The target was a putative transcriptional regulator from bacteria, or possibly one domain of it.

Target sequence: MKDGEPCLLNQNNPSRETLDLIADKWAVLVIFALREGERRFAQLHRDIEGITQKMLIQTLRGMERDGLVERKVYPVIPPKVEYRLSPLGLSLKPLLALISDWSKANLKKVHAARQRYDRARKKDAG

The binder was an antibody Fv, with each chain numbered sequentially.

Starting sequences: VH: EVQLVESGGGLVQPGGSLRLSCAASGYDIFDYMMHWVRQAPGKGLEWIGGIDLMFDFTIFSPKFKGRFTISADTSKNTAYLQMNSLRAEDTAVYYCARAGSSGAFEYWGQGTLVTVSS VL: DIQMTQSPSSLSASVGDRVTITCRASSSIEDDNVHWYQQKPGKAPKLLIYSASSLHSGVPSRFSGSRSGTDFTLTISSLQPEDFATYYCQQNGRTITFGQGTKVEIK

The site had a helical part (Phe41, Gln53, Lys54, Ile57, Arg61), a strand part (Arg71, Val73, Val81, Tyr83) and a hydrophobic, proline-rich loop running from Pro75 to Pro79. All structures and binding effects described here were model predictions, not experimental findings. Each trial was made on the template, meaning the best design up to that point.

## Trial 1

Heavy-chain L53Y + light-chain I96F introduced two aromatic rings. Heavy-chain Leu53 had hydrogen-bonded through its backbone to target Arg61, and light-chain Ile96 had rested against target Ile77. The pair was predicted to be very harmful. No reliable binding arrangement emerged, so there were no new contacts to inspect. Either ring may have been too bulky for its surroundings.

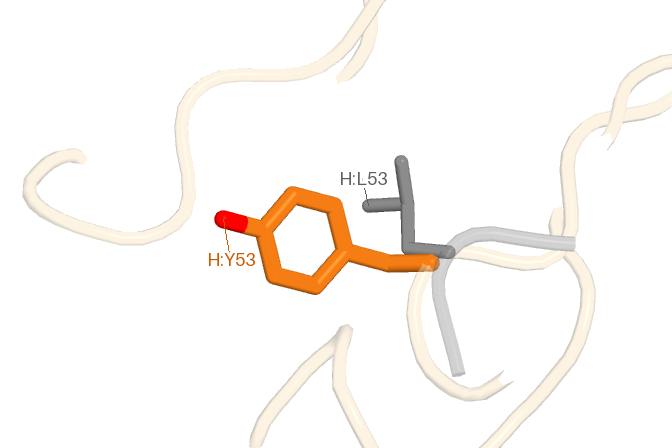
Heavy-chain L53Y, with the old side chain gray and the new one orange; target residues, blue in these close-ups, were too distant to be drawn here. Only one of the repeated predictions is pictured each time, with dashes for its possible hydrogen bonds; the discussion ignores those that don't recur across predictions.

## Trial 2

In heavy-chain H35R + F55V, the first substitution replaced a histidine touching target Ile77. The second replaced a ring that lay against target Phe41, Ile57, Pro79 and Val81, at a position whose backbone hydrogen-bonded to Arg71. The prediction was strongly harmful, and the complex could not be placed with confidence. Arginine probably suited the nonpolar Ile77 poorly, and valine may have been too short to span the ring's patch.

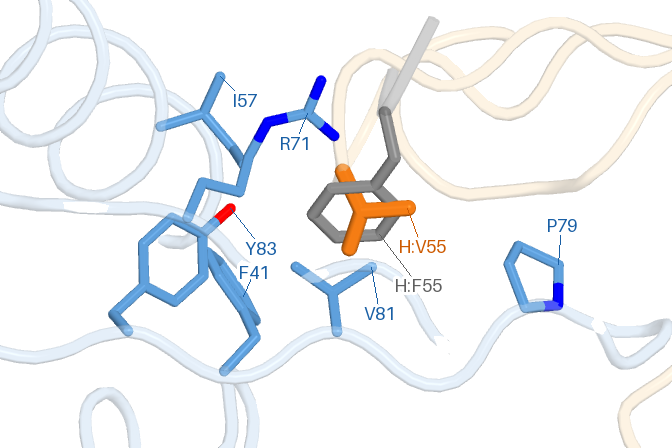
Heavy-chain F55V with target Phe41, Ile57, Arg71, Pro79, Val81 and Tyr83.

## Trial 3

Heavy-chain F55N + S101G exchanged the same ring for a small amide and removed a serine side chain that only grazed target Pro78. This was predicted to be harmful. Asn55 kept the backbone bond to target Arg71 and touched Val73 and Val81, but lost Phe41, Ile57 and Pro79. Heavy-chain Ile59 also lost target Pro75, while Gly101 still grazed Pro78. Reduced hydrophobic coverage was the likeliest cause, though glycine's flexibility could have contributed.

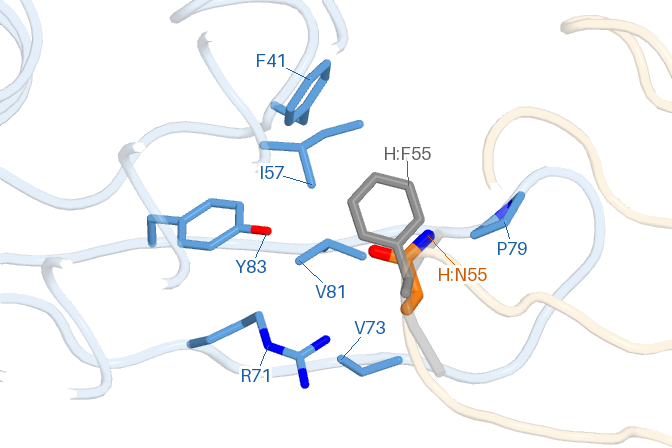
Heavy-chain F55N with target Phe41, Ile57, Arg71, Val73, Pro79, Val81 and Tyr83.

## Trial 4

Heavy-chain I59L + light-chain N92E altered two residues at the target loop. Ile59 had touched target Pro75 and Ile77, while Asn92 had lain against Ile77 and hydrogen-bonded to its backbone. Together they were predicted to be severely harmful, leaving no dependable model of the complex. Glutamate would have brought charge to a nonpolar surface without a side-chain hydrogen-bond donor, and leucine's different branching may also have mattered.

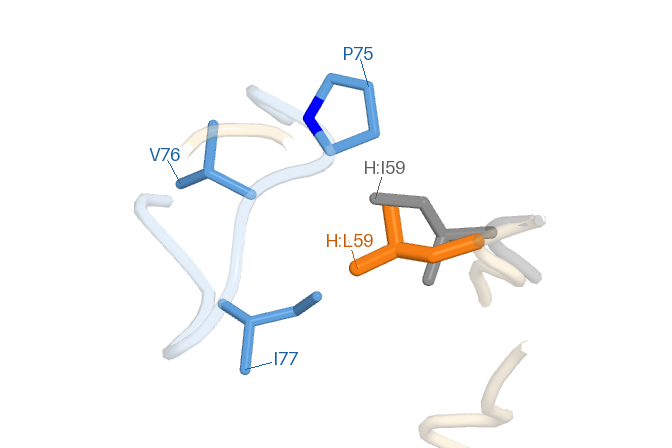
Heavy-chain I59L, laid onto the template's pose, with target Pro75, Val76 and Ile77.

## Trial 5

Heavy-chain F55D + light-chain G93F put an acid in place of the ring on the target's hydrophobic patch, and a ring in place of a glycine. Gly93 had shared a backbone-to-backbone hydrogen bond with target Ile77. The substitutions were predicted to be very harmful, and the binding mode became uncertain. Burying aspartate is usually costly, and a large side chain at light-chain 93 may have prevented the backbones from meeting.

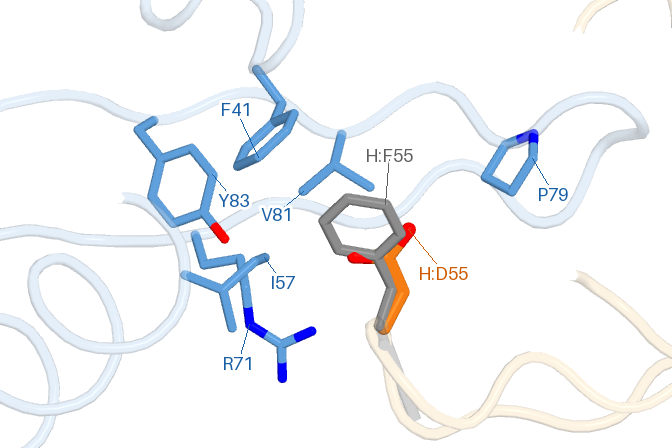
Heavy-chain F55D, laid onto the template's pose, with target Phe41, Ile57, Arg71, Pro79, Val81 and Tyr83.

## Trial 6

Heavy-chain F55Y + light-chain E30R added a hydroxyl to the ring facing target Phe41 and Ile57, and reversed the charge of a glutamate paired with target Lys80. A strongly harmful effect was predicted. No trustworthy arrangement of the chains was found. Arginine could have repelled Lys80, and the hydroxyl may have lacked room or a polar partner.

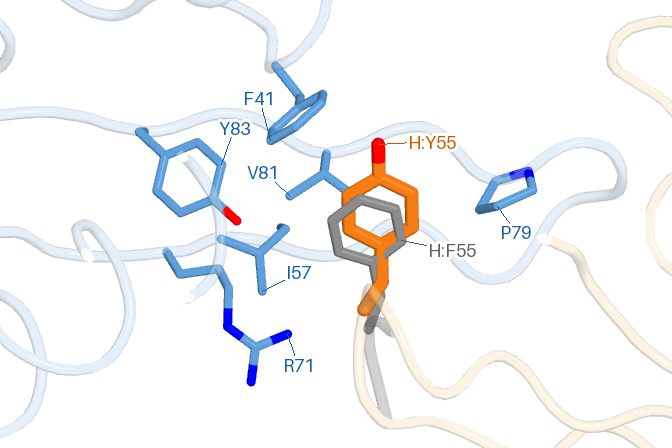
Heavy-chain F55Y with target Phe41, Ile57, Arg71, Pro79, Val81 and Tyr83.

## Trial 7

Heavy-chain F30I + light-chain G93I placed isoleucine at two sites. Phe30 had leaned on target Ile57 and Arg61, and Gly93 had made the backbone bond to Ile77. This combination was predicted to be highly harmful, with no convincing complex. Isoleucine may have lacked the ring's reach at the first site, or, like phenylalanine before it, crowded the space left by glycine at the second.

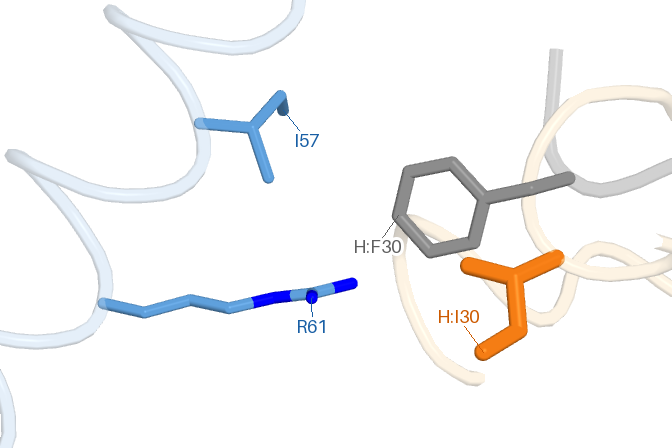
Heavy-chain F30I with target Ile57 and Arg61.

## Trial 8

Heavy-chain L53D + light-chain E30M changed the leucine whose backbone bonded to target Arg61 and the glutamate that formed a salt bridge with Lys80. The result was predicted to be harmful. Asp53 retained the backbone bond but gained no salt bridge, and Met30 made no lasting target contact. Light-chain Asn92 also lost its hydrogen bond to target Ile77. Removing the Lys80 pairing may have loosened the light chain's hold on the loop, although the aspartate could have shared the blame.

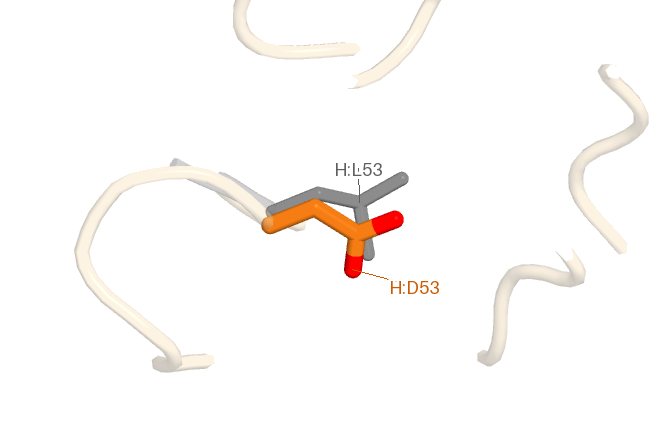
Heavy-chain L53D, with no target residue near enough to be drawn.

## Trial 9

Heavy-chain D56E + light-chain I96V lengthened one side chain and shortened another. Asp56 had made no consistent target contact, whereas Ile96 had touched target Ile77. The pair was predicted to be helpful and became the template. Glu56 formed salt bridges with target Arg61 and Arg71, and Val96 stayed against Ile77. The extra methylene probably brought the carboxylate within reach of both arginines, though valine's contribution was not tested separately.

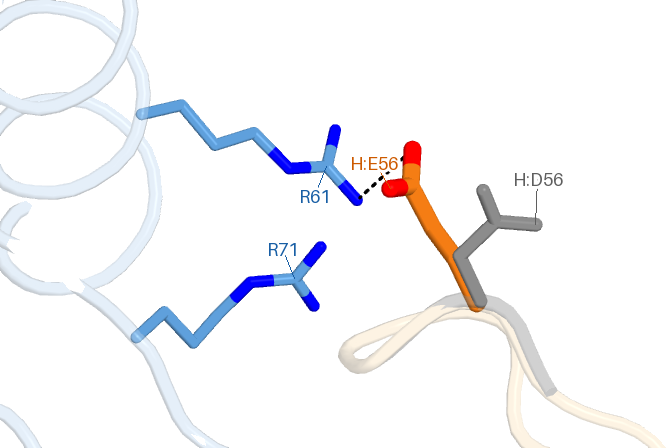
Heavy-chain D56E with target Arg61 and Arg71.

## Trial 10

Heavy-chain S101F + light-chain R94Q involved two peripheral residues. Ser101 had brushed target Pro78, and Arg94 had skimmed Pro75, Val76 and Ile77. The changes were predicted to be very harmful. Phe101 still only brushed Pro78, and Gln94 remained loosely beside Pro75 and Val76. These small differences did not explain so large an effect.

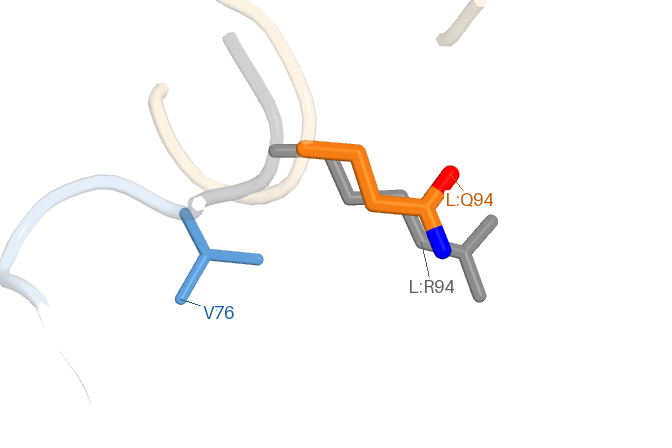
Light-chain R94Q with target Val76.

## Trial 11

Light-chain N92T + R94S replaced the asparagine hydrogen-bonded to target Ile77 and the arginine skimming the loop. This was predicted to be harmless but brought no gain, so the template stayed. Thr92 preserved both the bond and the packing with Ile77, presumably through its hydroxyl and methyl groups. Ser94 lightly touched target Pro75 and Val76. Arg94 thus seemed dispensable, which cast suspicion on heavy-chain Phe101 in the previous trial.

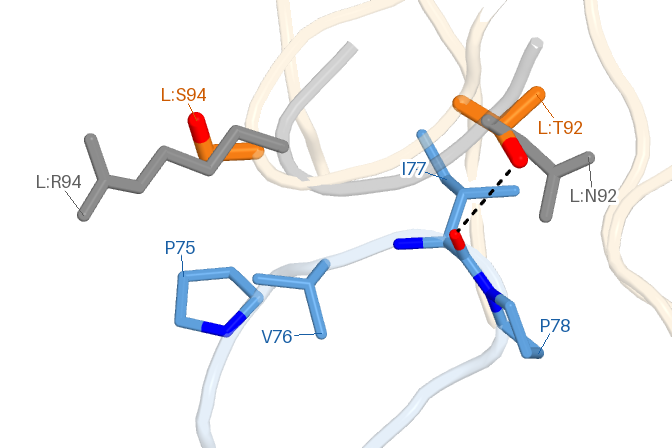
Light-chain N92T + R94S with target Pro75, Val76, Ile77 and Pro78.

## Trial 12

Heavy-chain D52S + S101D removed an acid from CDR-H2 and added one to CDR-H3. Asp52 had made only glancing contact with target Pro79, as had Ser101 with Pro78. The exchange was predicted to be helpful, and both substitutions joined D56E and I96V in the template. The new residues kept the same faint contacts, which left the gain unexplained. Moving a charge away from Pro79 may have eased its burial, but neither substitution was tried alone.

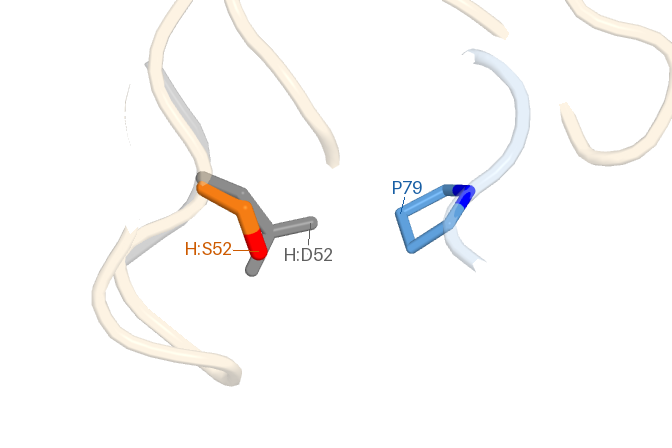
Heavy-chain D52S with target Pro79.

## Trial 13

Heavy-chain D28R + F55Y reversed the charge of an aspartate paired with target Lys54 and again added a hydroxyl to the ring on the hydrophobic patch. The predicted effect was severely harmful. Arg28 found no steady partner. Tyr55 touched target Val73, Pro79 and Val81, but lost Phe41, Ile57 and the backbone bond to Arg71.

Heavy-chain Phe30 also lost target Ile57, Leu53 lost its bond to Arg61, and Met54 lost Gln53. The heavy chain appeared to have pulled away from the target helix, perhaps through charge repulsion, a poorly fitting hydroxyl, or both.

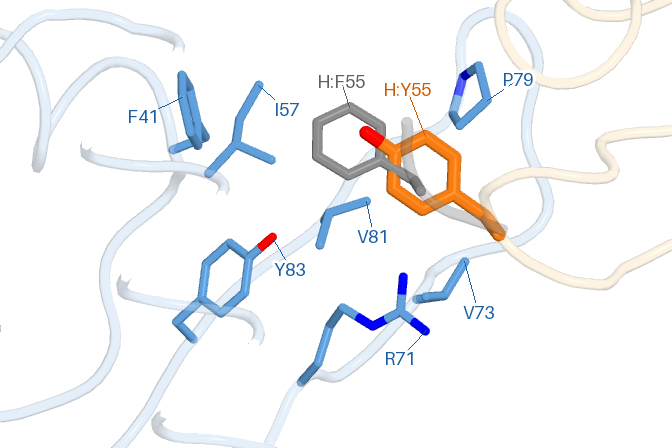
Heavy-chain F55Y with target Phe41, Ile57, Arg71, Val73, Pro79, Val81 and Tyr83.

## Trial 14

Light-chain N92T + R94K revisited the asparagine bonded to target Ile77 and the arginine at the loop's edge, this time keeping the positive charge. The pair was predicted to be harmless, with no real advantage, and was not retained. Thr92 lay against Ile77 without the hydrogen bond, and Lys94 grazed target Pro75 and Val76. That bond therefore seemed nonessential while the packing remained.

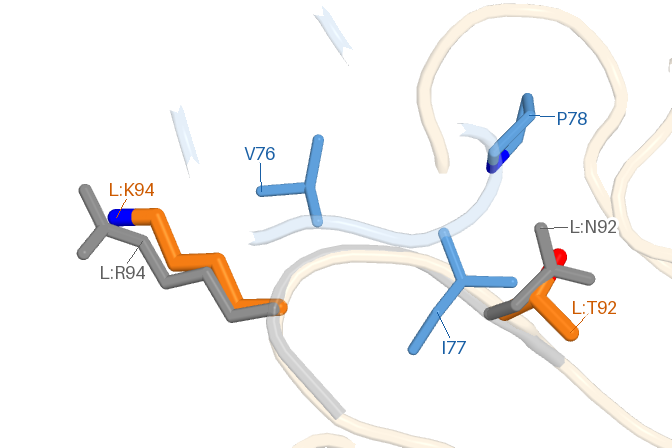
Light-chain N92T + R94K with target Val76, Ile77 and Pro78.

## Trial 15

Heavy-chain D101E + light-chain N33F enlarged two marginal residues. Asp101 had brushed target Pro78, and Asn33 had brushed Ile77 and Pro78. The prediction was essentially neutral, and the template was kept. Glu101 remained marginal, while Phe33 settled against Pro78. Aromatic rings often pack well on proline, but the added contact gave no net predicted benefit here.

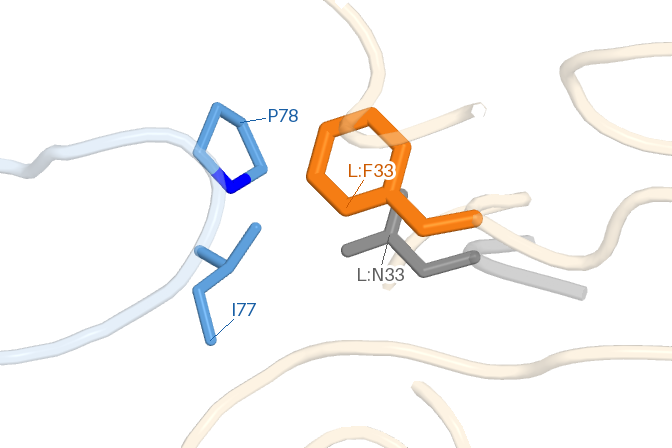
Light-chain N33F with target Ile77 and Pro78.

## The resulting design

The best design came from trial 12 and carried heavy-chain D52S + D56E + S101D and light-chain I96V. It was predicted to be a large improvement on the start, with moderate confidence in the modelled interface.

Final sequences: VH: EVQLVESGGGLVQPGGSLRLSCAASGYDIFDYMMHWVRQAPGKGLEWIGGISLMFEFTIFSPKFKGRFTISADTSKNTAYLQMNSLRAEDTAVYYCARAGDSGAFEYWGQGTLVTVSS VL: DIQMTQSPSSLSASVGDRVTITCRASSSIEDDNVHWYQQKPGKAPKLLIYSASSLHSGVPSRFSGSRSGTDFTLTISSLQPEDFATYYCQQNGRTVTFGQGTKVEIK

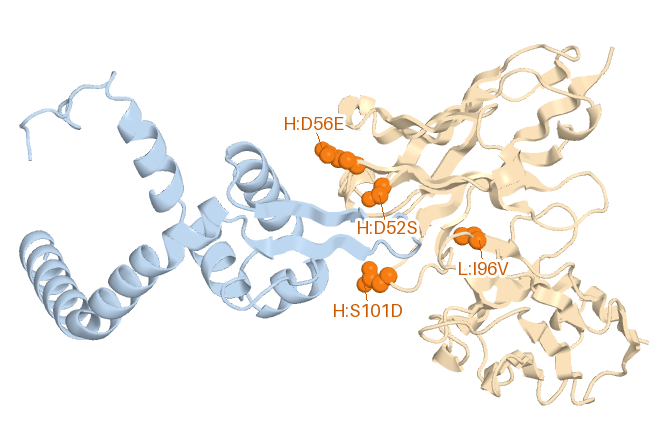
The whole final complex, with the target pale blue, the binder pale orange and side chains that differ from the start as orange spheres.

## What the predictions favored

The predictions favored a hydrophobic center carried by CDR-H2. Heavy-chain Phe55 covered target Phe41, Ile57, Pro79 and Val81, flanked by heavy-chain Phe30, Met54 and Phe57, while backbone bonds held target Arg61 and Arg71. Every design that replaced Phe55 fared worse, even with tyrosine, although each also carried a second substitution.

Target Ile77 was the other anchor, enclosed by heavy-chain Met33, His35, Trp47 and Ile59 and light-chain Asn92, Gly93 and Val96. The favored light-chain residues there were compact: asparagine or threonine at 92, glycine at 93 and a small aliphatic at 96.

Around these anchors, the models preferred acids facing the target's basic residues: heavy-chain Asp28 for Lys54, heavy-chain Glu56 for Arg61 and Arg71, and light-chain Glu30 for Lys80 in the starting model. Serine at heavy-chain 52 with an acid at 101 was also favored, for unclear reasons, while light-chain 94 accepted serine or lysine. The changes to avoid, judging from paired substitutions, were loss or reversal of the acids facing the lysines, new charge or bulk around target Ile77, and probably a large ring at heavy-chain 101.